The target is a HEPN domain-containing protein from the TACK group.

Target sequence: MPVRRKALDWLEMAEEYFKDCERDFRDSRYPSAVFHPEQSAQKTVKALIVALGFEPGKTHKPTIVFKALIAGGLVALEKPLMKLLDRVILYATTLENQGTMPRYGWETVDRIVKPSELYDGEKTGLLMENARAVLDTARELIGELDC

Starting minibinder sequence: SPSDYAKQAIIVIIKAINVLDEEEIKEVFEAFAGKDDGKVTIEEIEELLEEAKKEGNDEVAKLLQRLLDFLKKYGGKEFSFDTVYKVLIELKNQ

Computed backbone of the complex, before any changes:
């Protein structure tokens, strides 16, 4: 099925980014380690949107597209599968909310707070585990969808 | 297909209009429309309206009818996503 192929392609890209995250985390490259799980989560959510038969669009915040599909009643799955979706959206949204900070930091009136000042091992590790949860939950959900 | 993208964007926004804020509506629209892509016809919106009526979704049907009425004042049969987006924001704020 073309829908399943495309969904798996998105998921494989997400897995590649997650492996890059693990490498960067192991090397204590924390801003880079946050960028990769954010990318992994974006691709994972796009995989789910495609697996459900919808277009993911061109966006860096596919969780908003997904939330809109659910809120519009266009996604109607059995309650256990809907719980998996809610979990994916929760964790993926946390990663999306990092925004551009892993790459650009944030600018104040007087200076730029650098990404290395914003991300340490503890915070990065939590974000990496969020991305792992997104990826693992999406694998389970796509496996339950006969797509 | 561009026609499928247009219909998906419109129905998603209409069905979720009371849940989404303006920035979320913009994100949904930009995800499907892009700057220069995507147009929607009056006929496509009429198809969505008929589907909403068959589903008994009175609120969606009312919003789609208001969208149609507004677009028909422009006098065309095909509209850019940018035009449709601006009308949807106007309708939400009423």
């Amino acid at each position: 099925m073309p829908v399943r192929r495309k969904a798996l392609d998105w998921l494989e890209m997400a897995e590649e980014y997650f492996k890059d995250c693990e490498r960067d985390f192991r090397d204590s490259r924390y801003p880079s380690a946050v960028f990769h799980p954010e990318q992994s989560a974006q691709k994972t959510v796009k995989a789910l949107i495609v697996a459900l038969g919808f277009e993911p669009g061109k966006t860096h915040k596919p969780t908003i597209v997904f939330k809109a599909l659910i809120a519009g009643g266009l996604v109607a799955l059995e309650k256990p599968l809907m719980k998996l979706l809610d979990r994916v959206i929760l964790y993926a949204t946390t990663l999306e909310n990092q925004g551009t900070m892993p790459r650009y930091g944030w600018e104040t009136v007087d200076r730029i707070v650098k990404p290395s000042e914003l991300y340490d091992g503890e915070k990065t590790g939590l974000l990496m585990e969020n991305a792992r949860a997104v990826l693992d939950t999406a694998r389970e959900l796509i496996g339950e969808l006969d797509c | 297909s561009p026609s499928d993208y247009a219909k998906q964007a419109i129905i998603v926004i209409i069905k979720a209009i009371n849940v989404l804020d303006e920035e979320e509506i913009k994100e949904v629209f930009e995800a499907f429309a892009g700057k220069d892509d995507g147009k929607v016809t009056i006929e496509e919106i009429e198809e969505l309206l008929e589907e909403a009526k068959k589903e008994g979704n009175d609120e969606v049907a009312k919003l789609l009818q208001r969208l149609l009425d507004f677009l028909k004042k422009y006098g065309g049969k095909e509209f850019s996503f940018d035009t449709v987006y601006k009308v949807l924001i106007e309708l939400k704020n009423q």

Every structure here is modelled, and every binding outcome is a prediction computed from the modelled interface, not a measurement.

## Variant 1: Leu20 to Glu

The binder's Leu20, in a loop, rests against the target's Ala68. Claim: with Glu here, the variant binds better than the starting design. Agree or disagree?

Prediction: Disagree; it binds worse. No reliable pose emerges, so new contacts cannot be read. A charged carboxylate is probably a poor partner for alanine's methyl group. The starting sequence remains the working design.

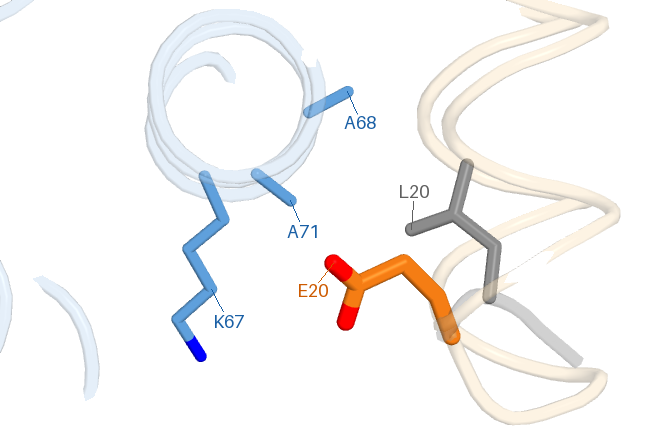
Leu20 to Glu, overlaid on the earlier pose, with the old side chain gray, the new one orange and target Lys67, Ala68 and Ala71 blue. Dashes in these pictures mark polar contacts in a single prediction; the discussion ignores those that don't recur across predictions.

## Variant 2: Gln8 to Arg

Gln8, in the binder's first helix, contacts target Phe54 and Glu55 and hydrogen-bonds to the Glu55 backbone. Does Arg make the association less stable?

Prediction: No, it becomes more stable. Arg8 only grazes Glu55. Binder Ala16 and Val28 now reach target Ala68 and Ile64, respectively, while binder Val12 loses target Leu74 and binder Phe32 loses target Gly57. A positive charge near Glu55 may help, as may the shifted packing. Arg8 joins the working design.

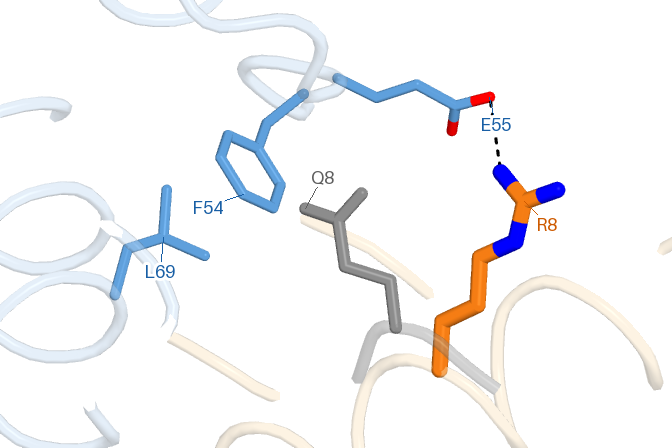
Gln8 to Arg, with target Phe54, Glu55 and Leu69.

## Variant 3: Arg8 to Lys

The binder's Arg8 lightly brushes target Glu55. With Lys in its place, is binding stronger or weaker?

Prediction: Neither; it is about equal. Lys8 makes no lasting contact with the target, which suggests that positive charge matters more here than a precise fit. The working design keeps Arg8.

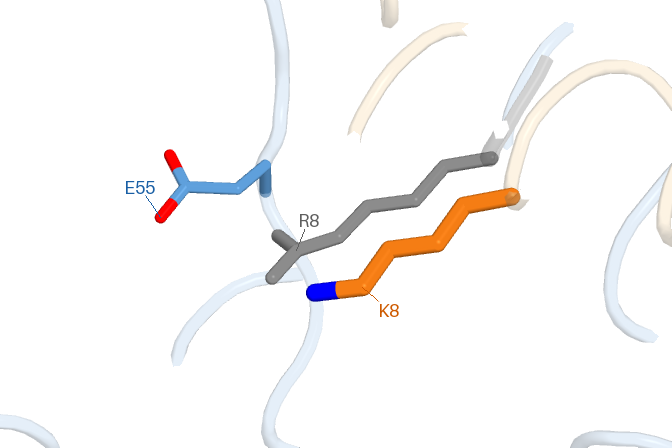
Arg8 to Lys, with target Glu55.

## Variant 4: Phe32 to Tyr

Phe32, in the binder's second helix, lies against target Glu55 and Val65. What outcome would you anticipate from Tyr?

Prediction: An improvement. Tyr32 keeps those contacts, touches target Gly57 and hydrogen-bonds to the Glu55 backbone. Tyrosine probably suits this site because its ring preserves the packing while its hydroxyl can pair with the exposed backbone of a loop. Tyr32 is carried forward.

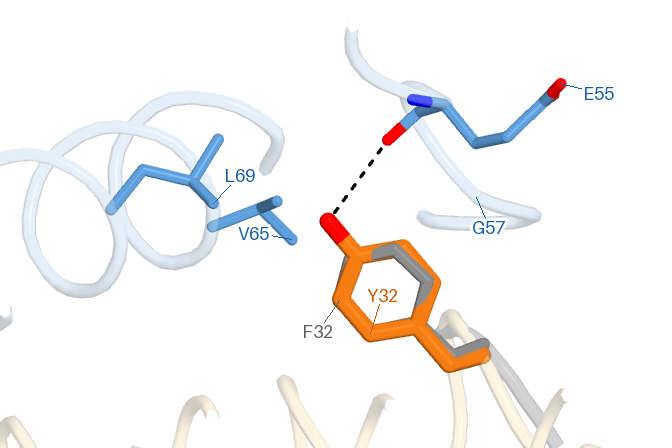
Phe32 to Tyr, with target Glu55, Gly57, Val65 and Leu69.

## Variant 5: Pro2 to Ala

Pro2, at the start of the binder's first helix, has no regular contact with the target. What happens to binding with Ala?

Prediction: It is roughly unchanged. Ala2 also stays clear of the target, and the start of a helix can plausibly accommodate either residue. Pro2 stays.

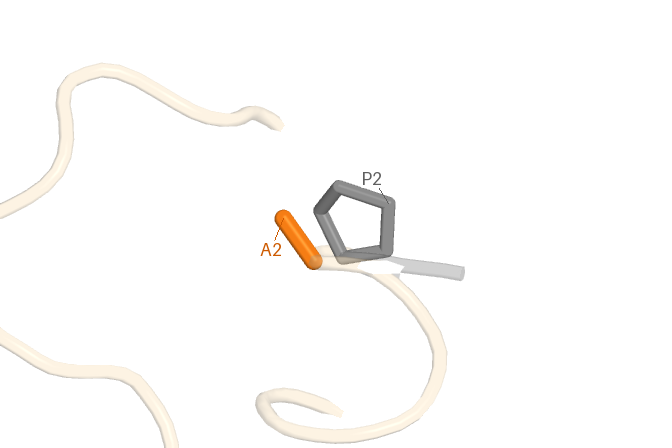
Pro2 to Ala, with no target residue close enough to draw.

## Variant 6: Glu27 to Ala

Glu27, in the binder's second helix, sits against target Lys61 and Ile64. Is Ala bad news for binding?

Prediction: Yes, binding suffers badly. The variant has no dependable pose. Glutamate can lay its carbon chain against Ile64 while holding a negative charge near Lys61, and alanine likely falls short on both counts. Glu27 is retained.

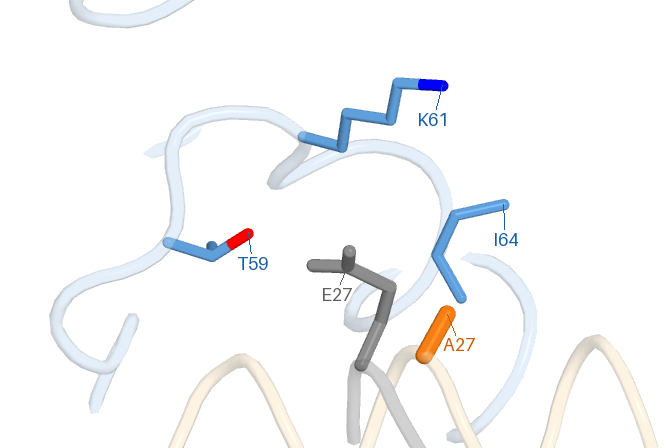
Glu27 to Ala, with target Thr59, Lys61 and Ile64.

## Variant 7: Ala6 to Ile

Ala6, in the binder's first helix, makes no steady contact with the target. Claim: the Ile variant binds better than the working design. Agree or disagree?

Prediction: Agree, it binds better. Ile6 does not engage the target either, but binder Arg8 settles against target Glu55 and binder Ala16 leaves target Ala71. These contacts do not clearly explain the gain; the larger side chain may adjust packing within the binder. Ile6 enters the working design.

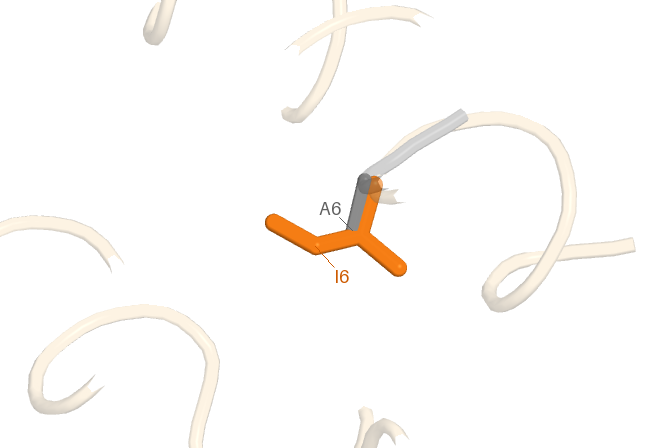
Ala6 to Ile, with no target residue near enough to show.

## Variant 8: Lys26 to Phe

Lys26, in the binder's second helix, has no consistent target contact. Does Phe make the association less stable?

Prediction: Yes, much less stable. Phe26 likewise stays off the target. Binder Arg8 loses target Glu55, and binder Ala16 regains target Ala71. Such small shifts hardly account for the decline, though trading a charge for an aromatic ring might disturb the binder itself. Lys26 stays.

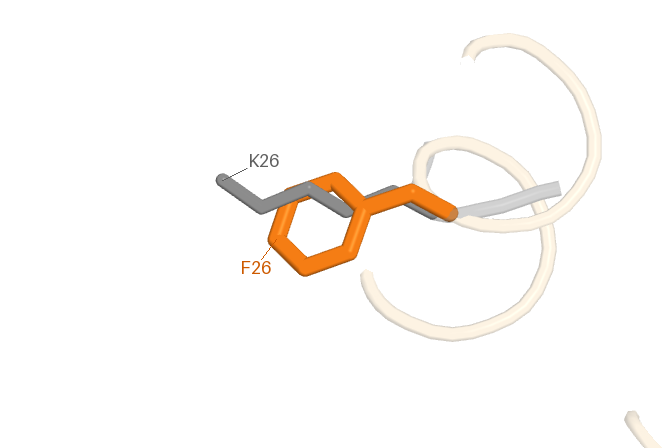
Lys26 to Phe, with no target residue close enough to draw.

## Variant 9: Val28 to Phe and Glu30 to Leu

In the binder's second helix, Val28 contacts target Ile64 and Glu30 just brushes target Lys58. With Phe28 and Leu30 together, is binding stronger or weaker?

Prediction: Far weaker. The model finds no convincing pose. The ring may crowd the target helix, and leucine removes a negative charge near Lys58, but this variant cannot separate the two effects. Neither substitution is kept.

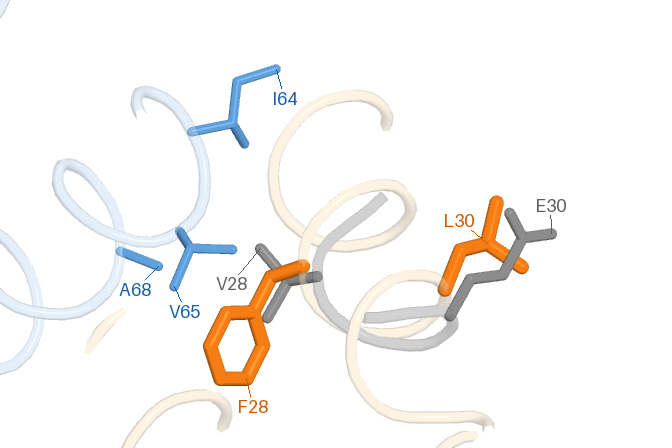
Val28 to Phe and Glu30 to Leu, with target Ile64, Val65 and Ala68.

## Variant 10: Leu20 to Glu

In the current working design, binder Leu20 touches target Lys67 as well as Ala68. What would you anticipate from Glu in this setting?

Prediction: A steep decline. Again no reliable pose forms. Although glutamate could in principle pair with Lys67, the site seems to favor nonpolar packing against Ala68 and the lysine's carbon chain. Leu20 remains.

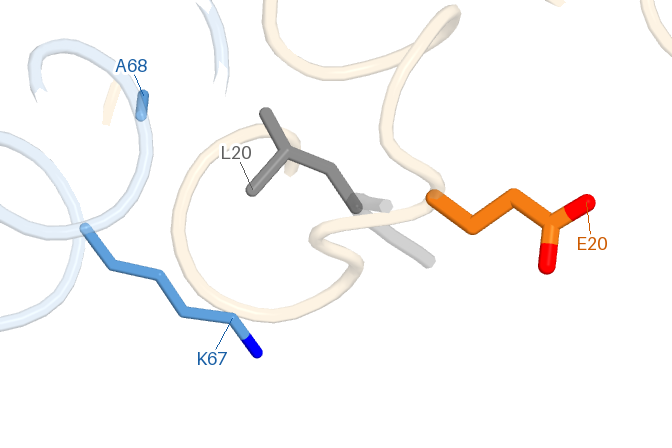
Leu20 to Glu, overlaid on the earlier pose, with target Lys67 and Ala68.

## Variant 11: Tyr32 to Ile

The binder's Tyr32 packs against target Glu55, Gly57 and Val65 and hydrogen-bonds to the Glu55 backbone. What happens to binding with Ile?

Prediction: It gets much weaker. Ile32 touches target Leu69 instead. Binder Val28 gains target Ala68, but binder Arg8, Lys15 and Val19 lose target Glu55, Leu74 and Ala71, respectively. Hydrophobicity alone appears insufficient, since a short, branched side chain offers neither the flat ring nor the hydroxyl. Tyr32 is kept.

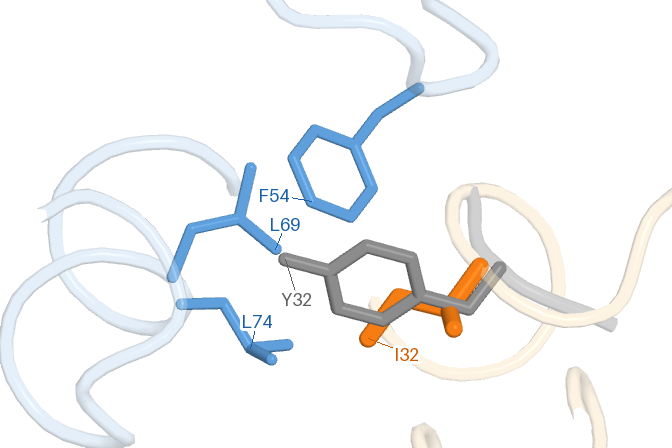
Tyr32 to Ile, with the old binder overlaid on the new pose, beside target Phe54, Leu69 and Leu74.

## Variant 12: Lys15 to Arg and Phe70 to Ile

Lys15, in the binder's first helix, contacts target Gly72 and Leu74. Phe70, in its fourth helix, has no steady target contact. Are Arg15 and Ile70 together bad news for binding?

Prediction: No, binding improves. Arg15 keeps the packing and adds a hydrogen bond to the Gly72 backbone, while Ile70 stays away from the target. Arginine is well suited to reaching backbone carbonyls at the end of a helix, but neither substitution is tested alone, so the credit cannot be assigned. Both are carried forward.

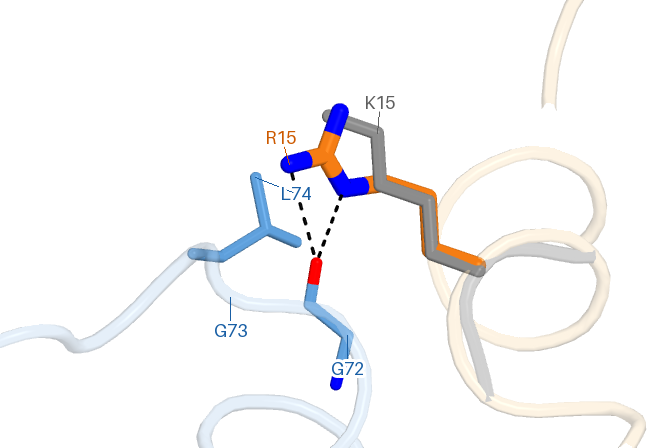
Lys15 to Arg, with target Gly72, Gly73 and Leu74.

## Variant 13: Tyr32 to Gly

Binder Tyr32 still hydrogen-bonds to the target's Glu55 backbone and contacts Glu55, Gly57 and Val65. Claim: the Gly variant binds better than the working design. Agree or disagree?

Prediction: Disagree; it binds far worse. Gly32 has no lasting target contact. Binder Tyr5 takes over from Arg8 against target Glu55, and binder Ala16 picks up target Ala71. These shifts apparently cannot replace the ring and its hydrogen bond, and glycine may also loosen the helix. Tyr32 stays.

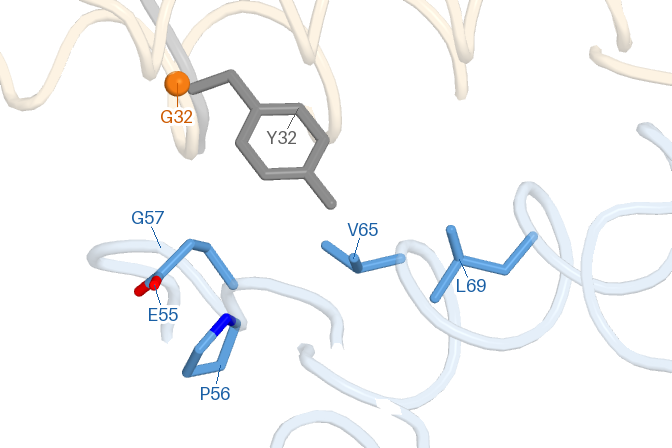
Tyr32 to Gly, with target Glu55, Pro56, Gly57, Val65 and Leu69.

## Variant 14: Val28 to Phe

The binder's Val28 rests on target Ile64. Does Phe, as the only substitution, make the association less stable?

Prediction: Yes, by a wide margin. Phe28 contacts target Val65 and Ala68 instead. Binder Arg8 moves from target Glu55 to Phe54, binder Val12 gains target Leu74, and binder Ala16 loses target Ala68. The bulky ring probably forces a poorer fit. It may also explain the decline in Variant 9, leaving the effect of Leu30 unknown. Val28 is retained.

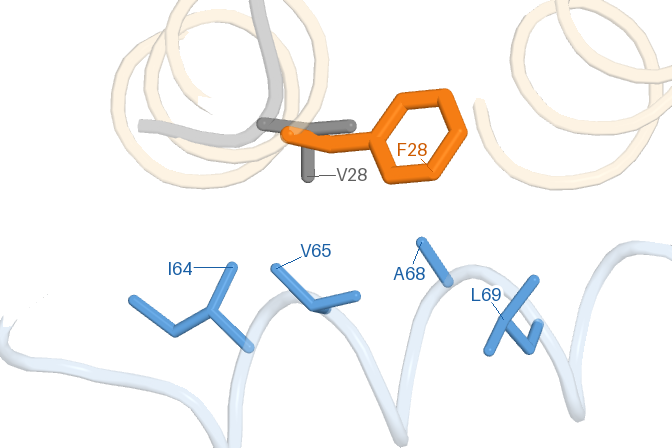
Val28 to Phe, with target Ile64, Val65, Ala68 and Leu69.

## Variant 15: Val12 to Thr

Val12, in the binder's first helix, lies against target Ala68 and Leu69. With Thr, is binding stronger or weaker?

Prediction: Neither; it is about equal. Thr12 keeps Ala68 but not Leu69, and binder Tyr32 loses target Val65. Threonine's similar size and branching probably preserve enough of the fit. The working design keeps Val12.

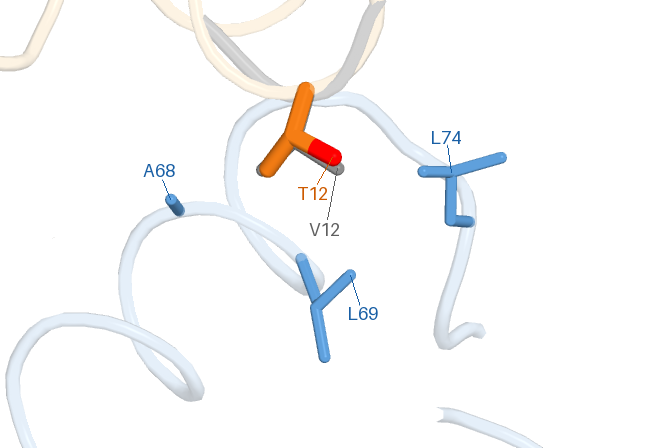
Val12 to Thr, with target Ala68, Leu69 and Leu74.

## What this target wants

The best design overall is Variant 12, which carries Ala6 to Ile, Gln8 to Arg, Lys15 to Arg, Phe32 to Tyr and Phe70 to Ile. It is predicted to bind far better than the starting design, with a confidently modelled interface.

Final sequence: SPSDYIKRAIIVIIRAINVLDEEEIKEVFEAYAGKDDGKVTIEEIEELLEEAKKEGNDEVAKLLQRLLDILKKYGGKEFSFDTVYKVLIELKNQ

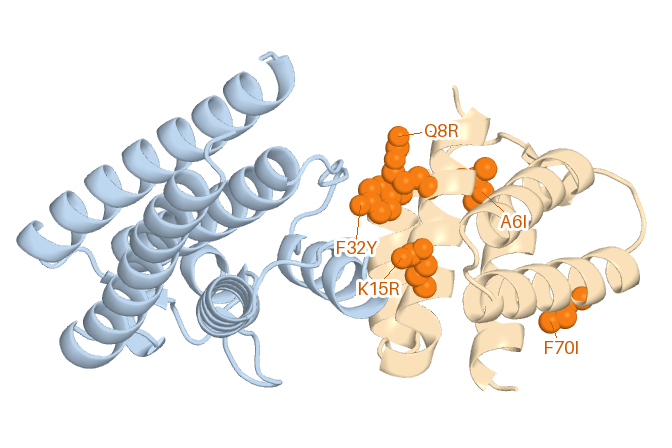
The final complex, with the target pale blue, the binder pale orange and the side chains that differ from the start as orange spheres.

The binder's first two helices cover the target helix running from Ile64 to Gly72 and the loops on either side. Against that helix, the predictions favor compact, mostly nonpolar side chains: binder Val12, Ala16 and Leu20 around target Ala68, binder Val19 on target Ala71, and binder Val28 on target Ile64. Thr is tolerated at position 12.

Around this patch, they favor polar groups matched to the target's charges and exposed backbone. Binder Tyr32 supplies a ring and a hydrogen bond to the target's Glu55 backbone, with Arg or Lys nearby at binder position 8. Binder Glu27 hydrogen-bonds to target Thr59 and packs against Lys61 and Ile64. Binder Arg15 bonds to the target's Gly72 backbone, though its benefit is seen only alongside Ile70. Binder Glu24 forms a salt bridge with target Lys67, and binder Ala31 makes a backbone hydrogen bond with target Lys58; neither position is varied.

The predictions argue against a negative charge at binder position 20, truncation at 27, a bulky ring at 28 and loss of the ring at 32. Positions off the interface also matter, with Ile favored at 6 and Phe strongly disfavored at 26.